User: The target is the sulfurtransferase TusA from Alphaproteobacteria.

Target sequence: MADLEVDALGLLCPLPVLRLRKRMAPLPSGATVVLLADDPAAQIDVPHFCAEGGHEFLGVEGHAYSLRKG

Starting binder: SLLEKAVIALYAAIINSVRKILDMIAKEHPEGKKELEKRMDEFVNEADKVLKKVLKKGDLSKKDYKKYTSELYQIQYEAMEKVLELFPEYD

The predicted pose of the binder on its target:
């Protein structure tokens, strides 16, 4: 369903967000992206990344953080 | 204030986060330990500059909060990007 899935399980923050940013960079606006991250800090880091980058944070389910590229 | 406390908490969290990663890398790459310590010191120095501004200002507006948290995250990301240039297997 998502246009891109970024696997960052096992990575300590901020590594998941840095990988996410790099992998989603070539995607067009409106693309849906899922980040898989199990470091609890991602709960704060991912919404912040979305806010700073103009992306829409769609929510989190388990370890899966969903967003829409702005 | 509540916003000041939140920025200070973020400061502590990013210090801890970067330290954990650099310690992990240094364990796996002992030959890089001196350079990683230098990068940690540089990162702490930059983060401390933001902390000093926050403590001096004290009562933060929502605009201040957004500015200082953005500065802290940028400092964290820049520090980690430099580390990843040295150890790209963690990228």
């Amino acid at each position: 369903m998502a246009d891109l899935e970024v696997d960052a399980l096992g990575l300590l923050c901020p590594l998941p967000v840095l990988r996410l940013r790099k992998r989603m960079a070539p995607l067009p606006s409106g693309a849906t992206v899922v980040l898989l991250a199990d470091d609890p800090a991602a709960q704060i880091d991912v919404p912040h990344f979305c806010a700073e980058g103009g992306h829409e944070f769609l929510g989190v389910e388990g370890h899966a953080y969903s967003l829409r590229k702005g | 204030s509540l916003l000041e406390k939140a920025v200070i908490a973020l400061y502590a969290a990013i210090i801890n986060s970067v330290r954990k990663i650099l310690d992990m890398i240094a364990k796996e790459h002992p030959e890089g330990k001196k350079e990683l310590e230098k990068r940690m010191d540089e990162f702490v120095n930059e983060a401390d500059k933001v902390l000093k501004k926050v403590l001096k200002k004290g009562d933060l507006s929502k605009k201040d909060y957004k500015k200082y948290t953005s500065e802290l995250y940028q400092i964290q990301y820049e520090a980690m990007e430099k580390v990843l240039e040295l150890f790209p297997e963690y990228d």

Advisor: All structures and outcomes here are computed predictions, unverified by measurement.

User: If you try K20I+Y73Q+Q76G in the binder, what do you anticipate for binding?

Advisor: A large predicted decline. In the starting binder, Tyr73 hydrogen-bonds to target Asp45 and rests against His48, Gln76 lies against target Pro14, and Lys20 grazes target Leu12. The variant cannot be placed reliably. Losing the ring and putting a flexible glycine in a helix are both plausible causes.

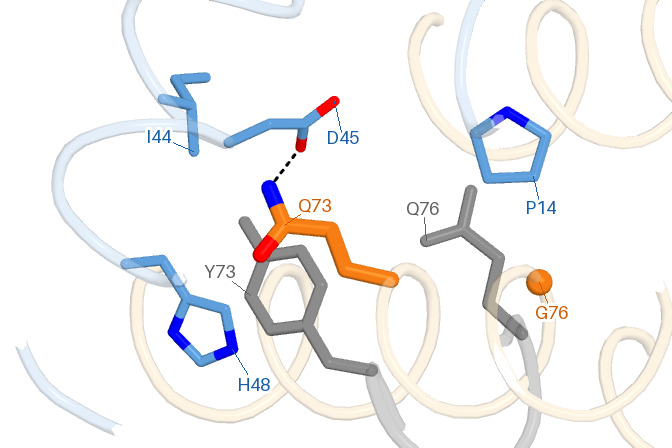
Y73Q+Q76G, with old side chains gray, new ones orange, and target Pro14, Ile44, Asp45 and His48 blue. In every panel, a dashed line is a polar contact in that particular model; the discussion ignores those that don't recur across predictions.

User: So if I introduce K20T+S70A+Y77R into the starting design, does binding go down?

Advisor: Yes, it is predicted to drop. The swaps remove binder Ser70's hydrogen bond to target Glu52 and put a charge where binder Tyr77 covers the target's nonpolar Pro14 and Leu18. Either could hurt, but no dependable complex emerges to show which.

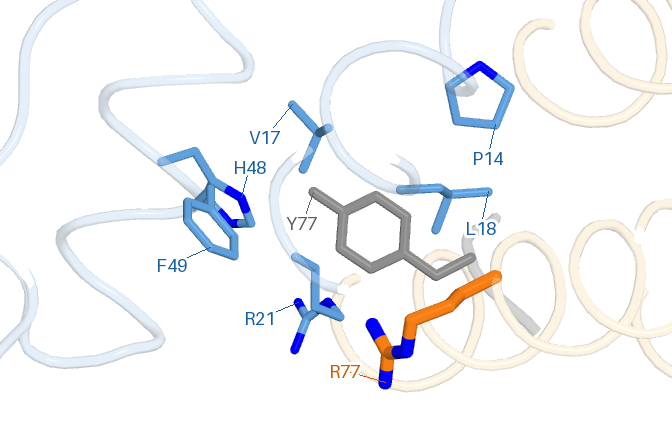
Y77R near target Pro14, Val17, Leu18 and Arg21.

User: Would T69R bind less well than the starting design?

Advisor: No, about as well in the model, so it is not kept. Binder Thr69 has no steady partner, and arginine only brushes target His48, apparently adding little.

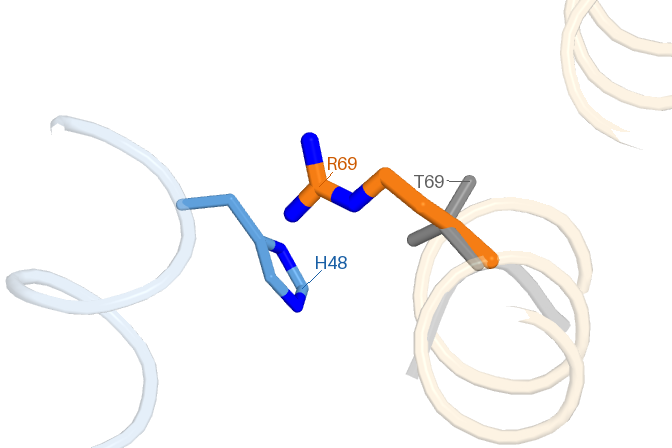
T69R beside target His48.

User: Does Q76F retain, exceed or fall short of the starting design's binding?

Advisor: It is predicted to fall far short. Binder Gln76, on the third helix, sits against target Pro14, and with phenylalanine the binding mode becomes uncertain. Aromatic rings often pair well with proline, so this spot may lack room or need a polar amide.

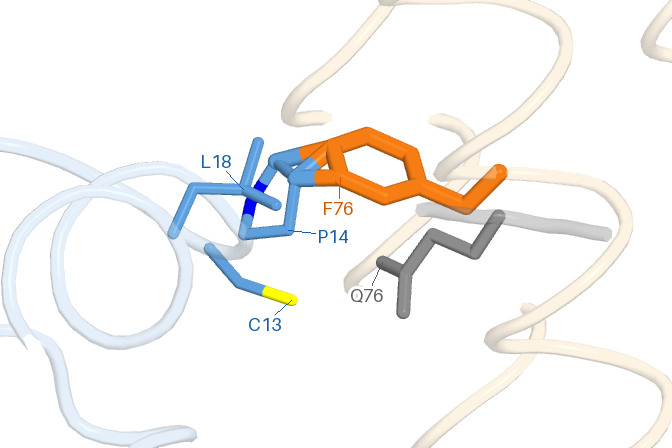
Q76F near target Cys13, Pro14 and Leu18.

User: What would you expect from T69V?

Advisor: A predicted improvement, making this the best design so far. Valine replaces threonine's hydroxyl with a methyl and lightly touches target His48. A small nonpolar group may suit this edge, though so faint a contact hardly explains the gain.

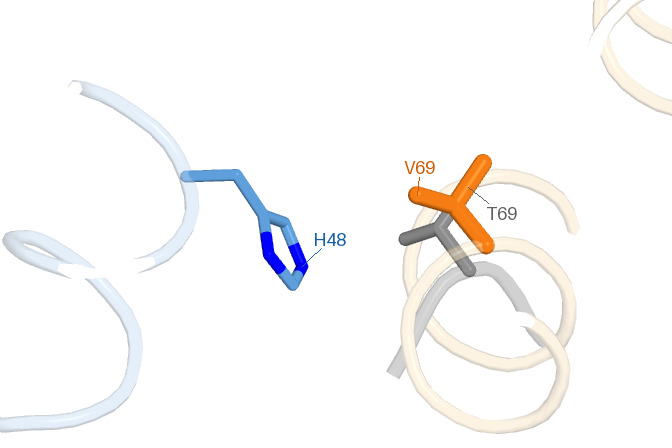
T69V beside target His48.

User: If I add I21M+Q76S+Y77K to that design, does binding go down?

Advisor: Yes, predicted binding drops sharply. Binder Ile21 nestles against target Leu12 and Leu15, while binder Gln76 and Tyr77 together cover target Pro14, Val17 and Leu18. The variant finds no reliable placement, perhaps because a short serine and a charged lysine cover that greasy patch poorly.

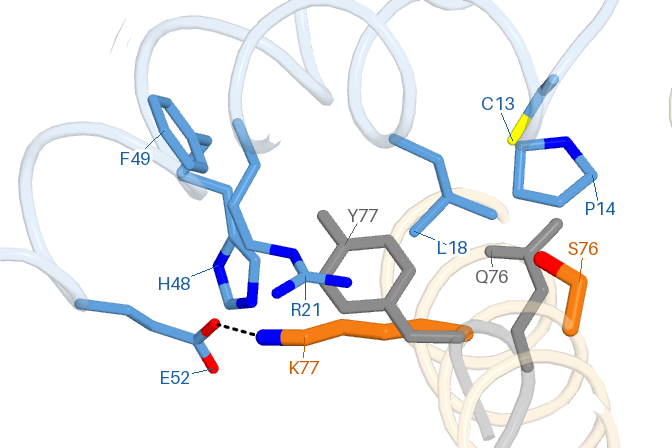
Y77K+Q76S near target Pro14, Leu18 and Arg21.

User: Would V69I+Y73F+L84A+D91Q bind less well than the best design so far?

Advisor: Yes, far less well by prediction, and its position on the target is uncertain. The binder loses the Tyr73 hydroxyl that bonds to target Asp45, the Leu84 bulk that meets target Leu15, and the Asp91 charge that pairs with target Lys22. Their separate costs are unknown.

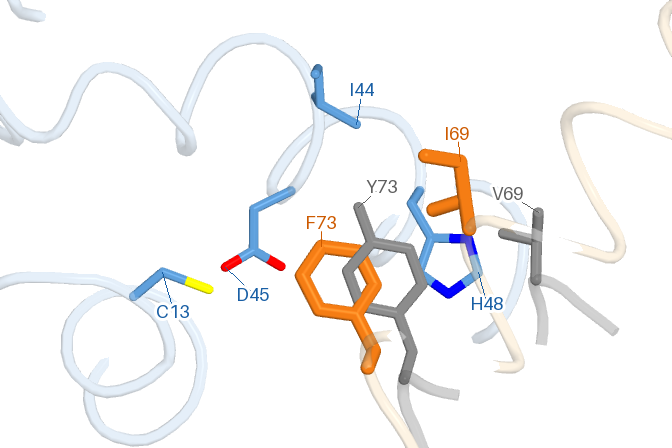
Y73F+V69I near target Ile44, Asp45 and His48.

User: Determine whether D91S retains, exceeds or falls short of the best design so far.

Advisor: It exceeds it in predicted binding and joins T69V. This binder loop residue keeps its backbone hydrogen bond to target Arg19, while its salt bridge to target Lys22 becomes a hydrogen bond. A neutral polar partner seems sufficient, though the contacts don't show why it does better.

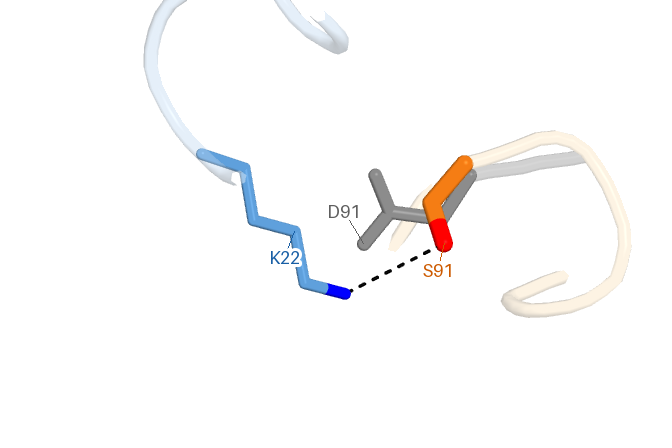
D91S beside target Lys22.

User: What do you anticipate if the next step is Q76K?

Advisor: A steep predicted decline. Where binder Gln76 fits against target Pro14, lysine yields no trustworthy complex. Since phenylalanine also fares badly, glutamine's combination of moderate size and uncharged polarity may be what matters.

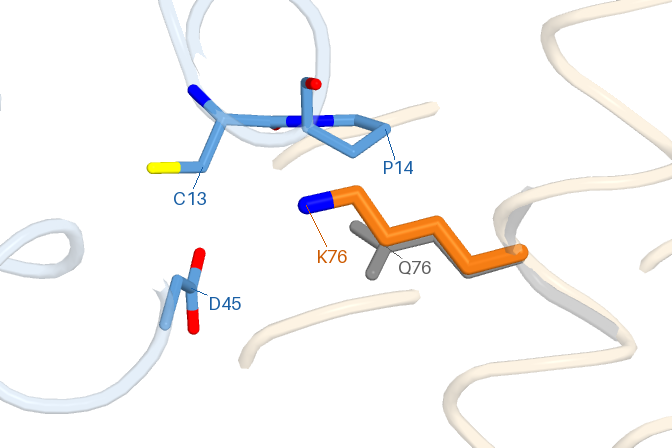
Q76K laid onto the earlier design's pose, near target Cys13, Pro14 and Asp45.

User: So if I introduce K66R+E81D+S91A, does binding go down?

Advisor: Yes, heavily, in the model. Binder Ala91 keeps the backbone bond to target Arg19 but loses the hydrogen bond to Lys22, and binder Lys20 leaves target Leu12. Binder Asp81 preserves the salt bridge to target Arg21, and position 66 still has no steady partner. With binder Ser70 and Met80 gaining contacts to target Glu52 and Leu18, the size of the drop is hard to explain.

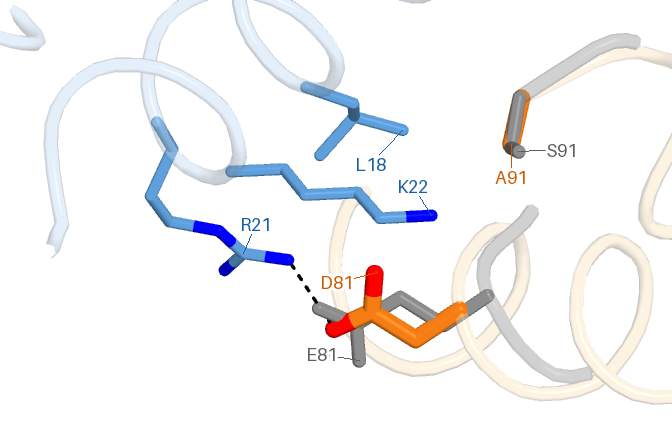
S91A+E81D near target Leu18, Arg21 and Lys22.

User: Would S17W+K20F+I21M bind less well than the best design so far?

Advisor: Yes, it is expected to bind far less well. On the binder's first helix, Ser17 hydrogen-bonds to the backbone of target Cys13, while Lys20 and Ile21 lean on target Leu12. The variant has no convincing fit, possibly because two large rings crowd this target loop.

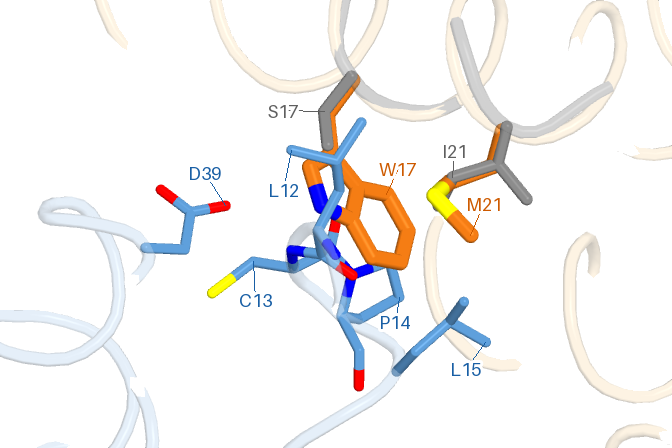
S17W+I21M laid onto the earlier design's pose, near target Leu12, Cys13, Pro14 and Leu15.

User: Does Q76N+Y77A+L84F+Y90H match, beat or trail the best design so far?

Advisor: It trails far behind in predicted binding, with no dependable arrangement. Shortening binder Gln76 and Tyr77 probably uncovers target Pro14, Val17 and Leu18. The other swaps alter binder Leu84, which meets target Leu15, and Tyr90, which skims it, so no single swap takes the blame.

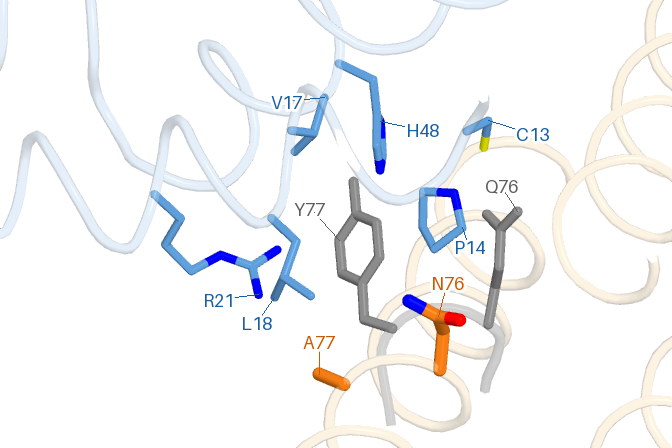
Y77A+Q76N near target Pro14, Val17 and Leu18.

User: What outcome would you anticipate for A13M+I21V+E81D?

Advisor: A predicted improvement, and all three carry forward. Binder Met13 reaches target Ile44, where alanine has no steady contact. Binder Val21 still meets target Leu12 and Leu15, Asp81 still pairs with target Arg21, and Met80 gains target Leu18. The added nonpolar contact may outweigh what slips away: binder Ser17's bond to target Cys13, Lys20's contact with target Leu12, and Tyr77's with target Pro14.

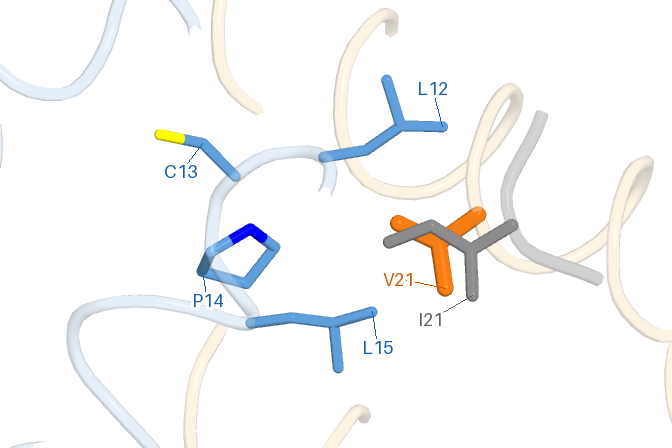
I21V near target Leu12, Cys13, Pro14 and Leu15.

User: If I then add A12I+I14L+A47M+D64E, does binding go down?

Advisor: No, predicted binding goes up, and this becomes the best design so far. Binder Leu14 now just reaches target Asp45, while the other three positions have no steady target contact before or after. The contacts don't explain the gain; better packing within the binder is one possibility.

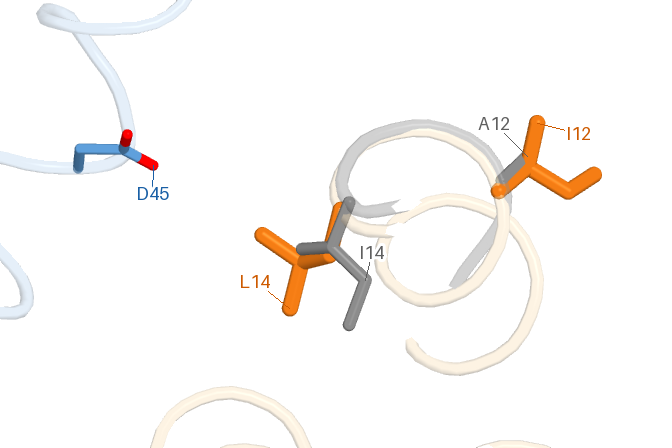
I14L+A12I with target Asp45.

User: Would M13F+M24W+S70H+D81Q bind less well than that?

Advisor: Yes, less well, the model suggests. Binder Phe13 keeps methionine's contacts with target Ala41 and Ile44, His70 still bonds to target Glu52, and Trp24 settles against target Leu11 and Leu12. But binder Gln81 gives up the salt bridge to target Arg21, and Tyr73 loses its bond to target Asp45. Extra packing apparently fails to repay those polar losses.

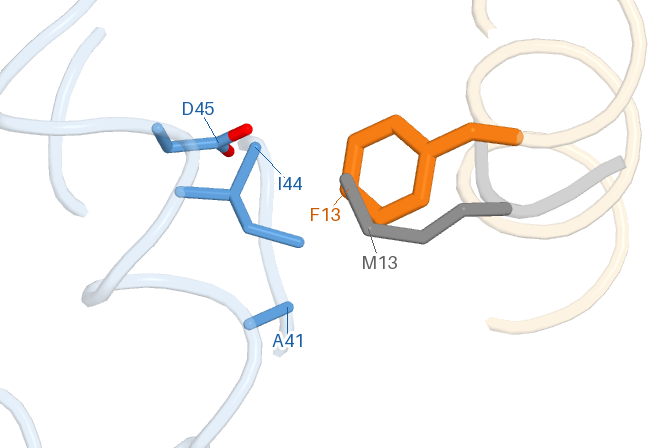
M13F near target Ala41, Ile44 and Asp45.

User: Determine whether S70R+Y73Q+Y77W retains, exceeds or falls short of the best design so far.

Advisor: Its computed binding falls far short. Binder Arg70 turns the hydrogen bond to target Glu52 into a salt bridge, and Trp77 spreads from target Leu18 to Phe49 and Glu52. Binder Gln73, however, keeps only target His48 and loses Asp45. That loss may be decisive, though this step doesn't isolate it.

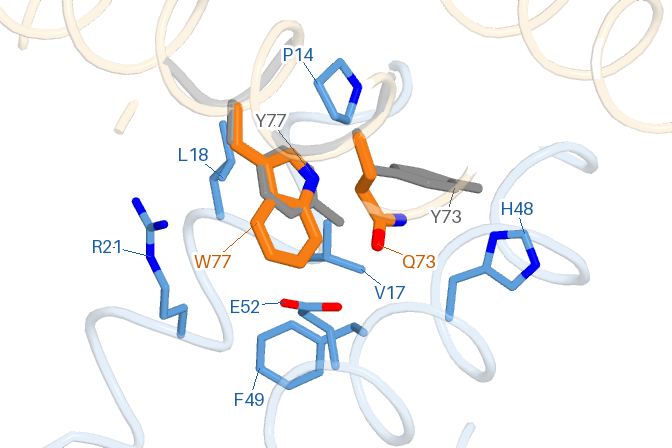
Y77W+Y73Q near target Leu18, His48, Phe49 and Glu52.

User: What would you expect from K66R alone?

Advisor: Essentially no predicted change, so the binder keeps Lys66. Both side chains are positive, and neither steadily touches the target. Since E81D also appears in an improved design, suspicion for the earlier K66R+E81D+S91A drop falls on S91A, although the surrounding sequences differ.

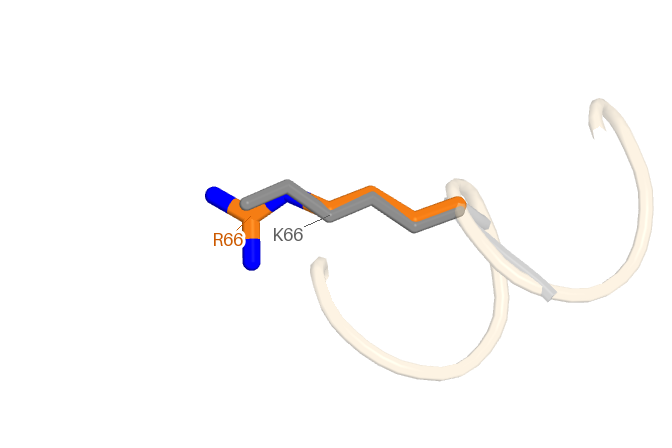
K66R, with no target residue close enough to draw.

User: So if I introduce S17A+D81L+L84E, does binding go down?

Advisor: Yes, a large drop is predicted, with no reliable complex. Binder Ser17 by now only skims target Cys13 and Pro14, so the others look likelier causes: Leu81 cannot pair with target Arg21, and Glu84 brings a charge to the spot facing target Leu15.

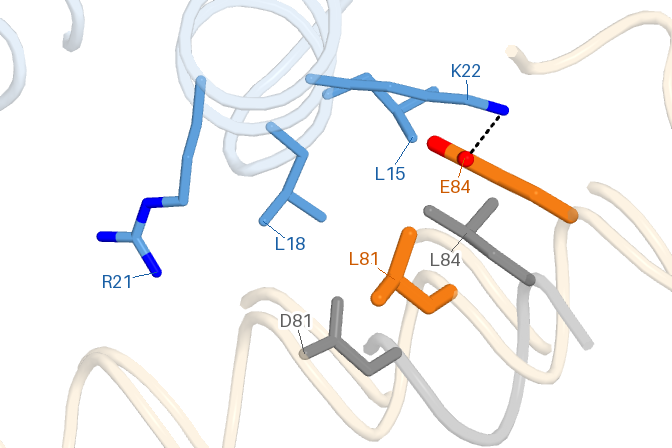
L84E+D81L near target Leu15, Leu18, Arg21 and Lys22.

User: Would K38R+D59N+I75V bind less well than the best design so far?

Advisor: No, about as well by prediction, and the swaps are not kept. None of these binder positions steadily engages the target before or after, which fits the lack of effect.

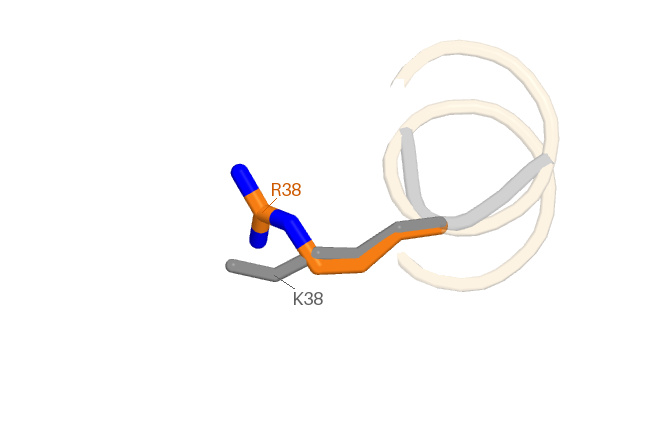
K38R, with no target residue near enough to show.

User: Which design comes out best overall?

Advisor: The one carrying A12I+A13M+I14L+I21V+A47M+D64E+T69V+E81D+D91S. It is predicted to bind far better than the start, with a confidently modelled interface.

Final binder: SLLEKAVIALYIMLINSVRKVLDMIAKEHPEGKKELEKRMDEFVNEMDKVLKKVLKKGDLSKKEYKKYVSELYQIQYEAMDKVLELFPEYS

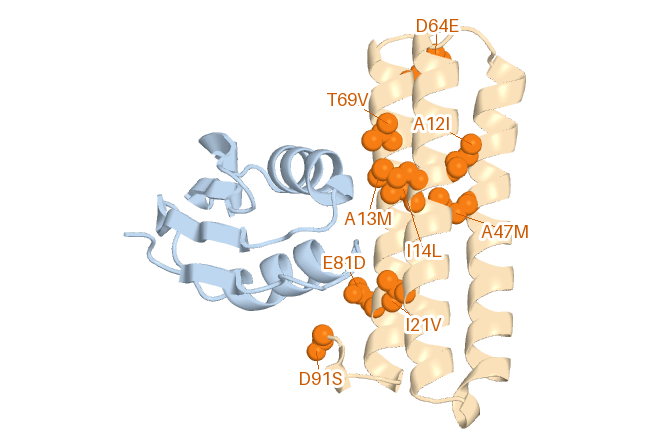
The final complex, with the target pale blue, the binder pale orange, and side chains that differ from the start as orange spheres.

User: What does this target want from a binder?

Advisor: The predictions favor hydrophobic cover for target Leu12, Pro14, Leu15 and Leu18, supplied by binder Val21, Tyr77, Met80 and Leu84, with Met13 extending to target Ala41 and Ile44. Single swaps give the clearest preferences: glutamine at binder position 76 against target Pro14, valine at 69 near target His48, and serine at 91 by target Arg19 and Lys22.

Combined swaps suggest, less firmly, keeping the binder's other polar links: tyrosine at 73 for target Asp45 and His48, an acidic residue at 81 for target Arg21, and a hydrogen-bond donor at 70 for target Glu52.

The predictions disfavor phenylalanine or lysine at binder position 76, along with combinations that put large rings at 17 and 20, or charged or tiny residues at 77 and 84. They also argue against gaining bulkier contacts at the expense of the links to target Asp45 and Arg21.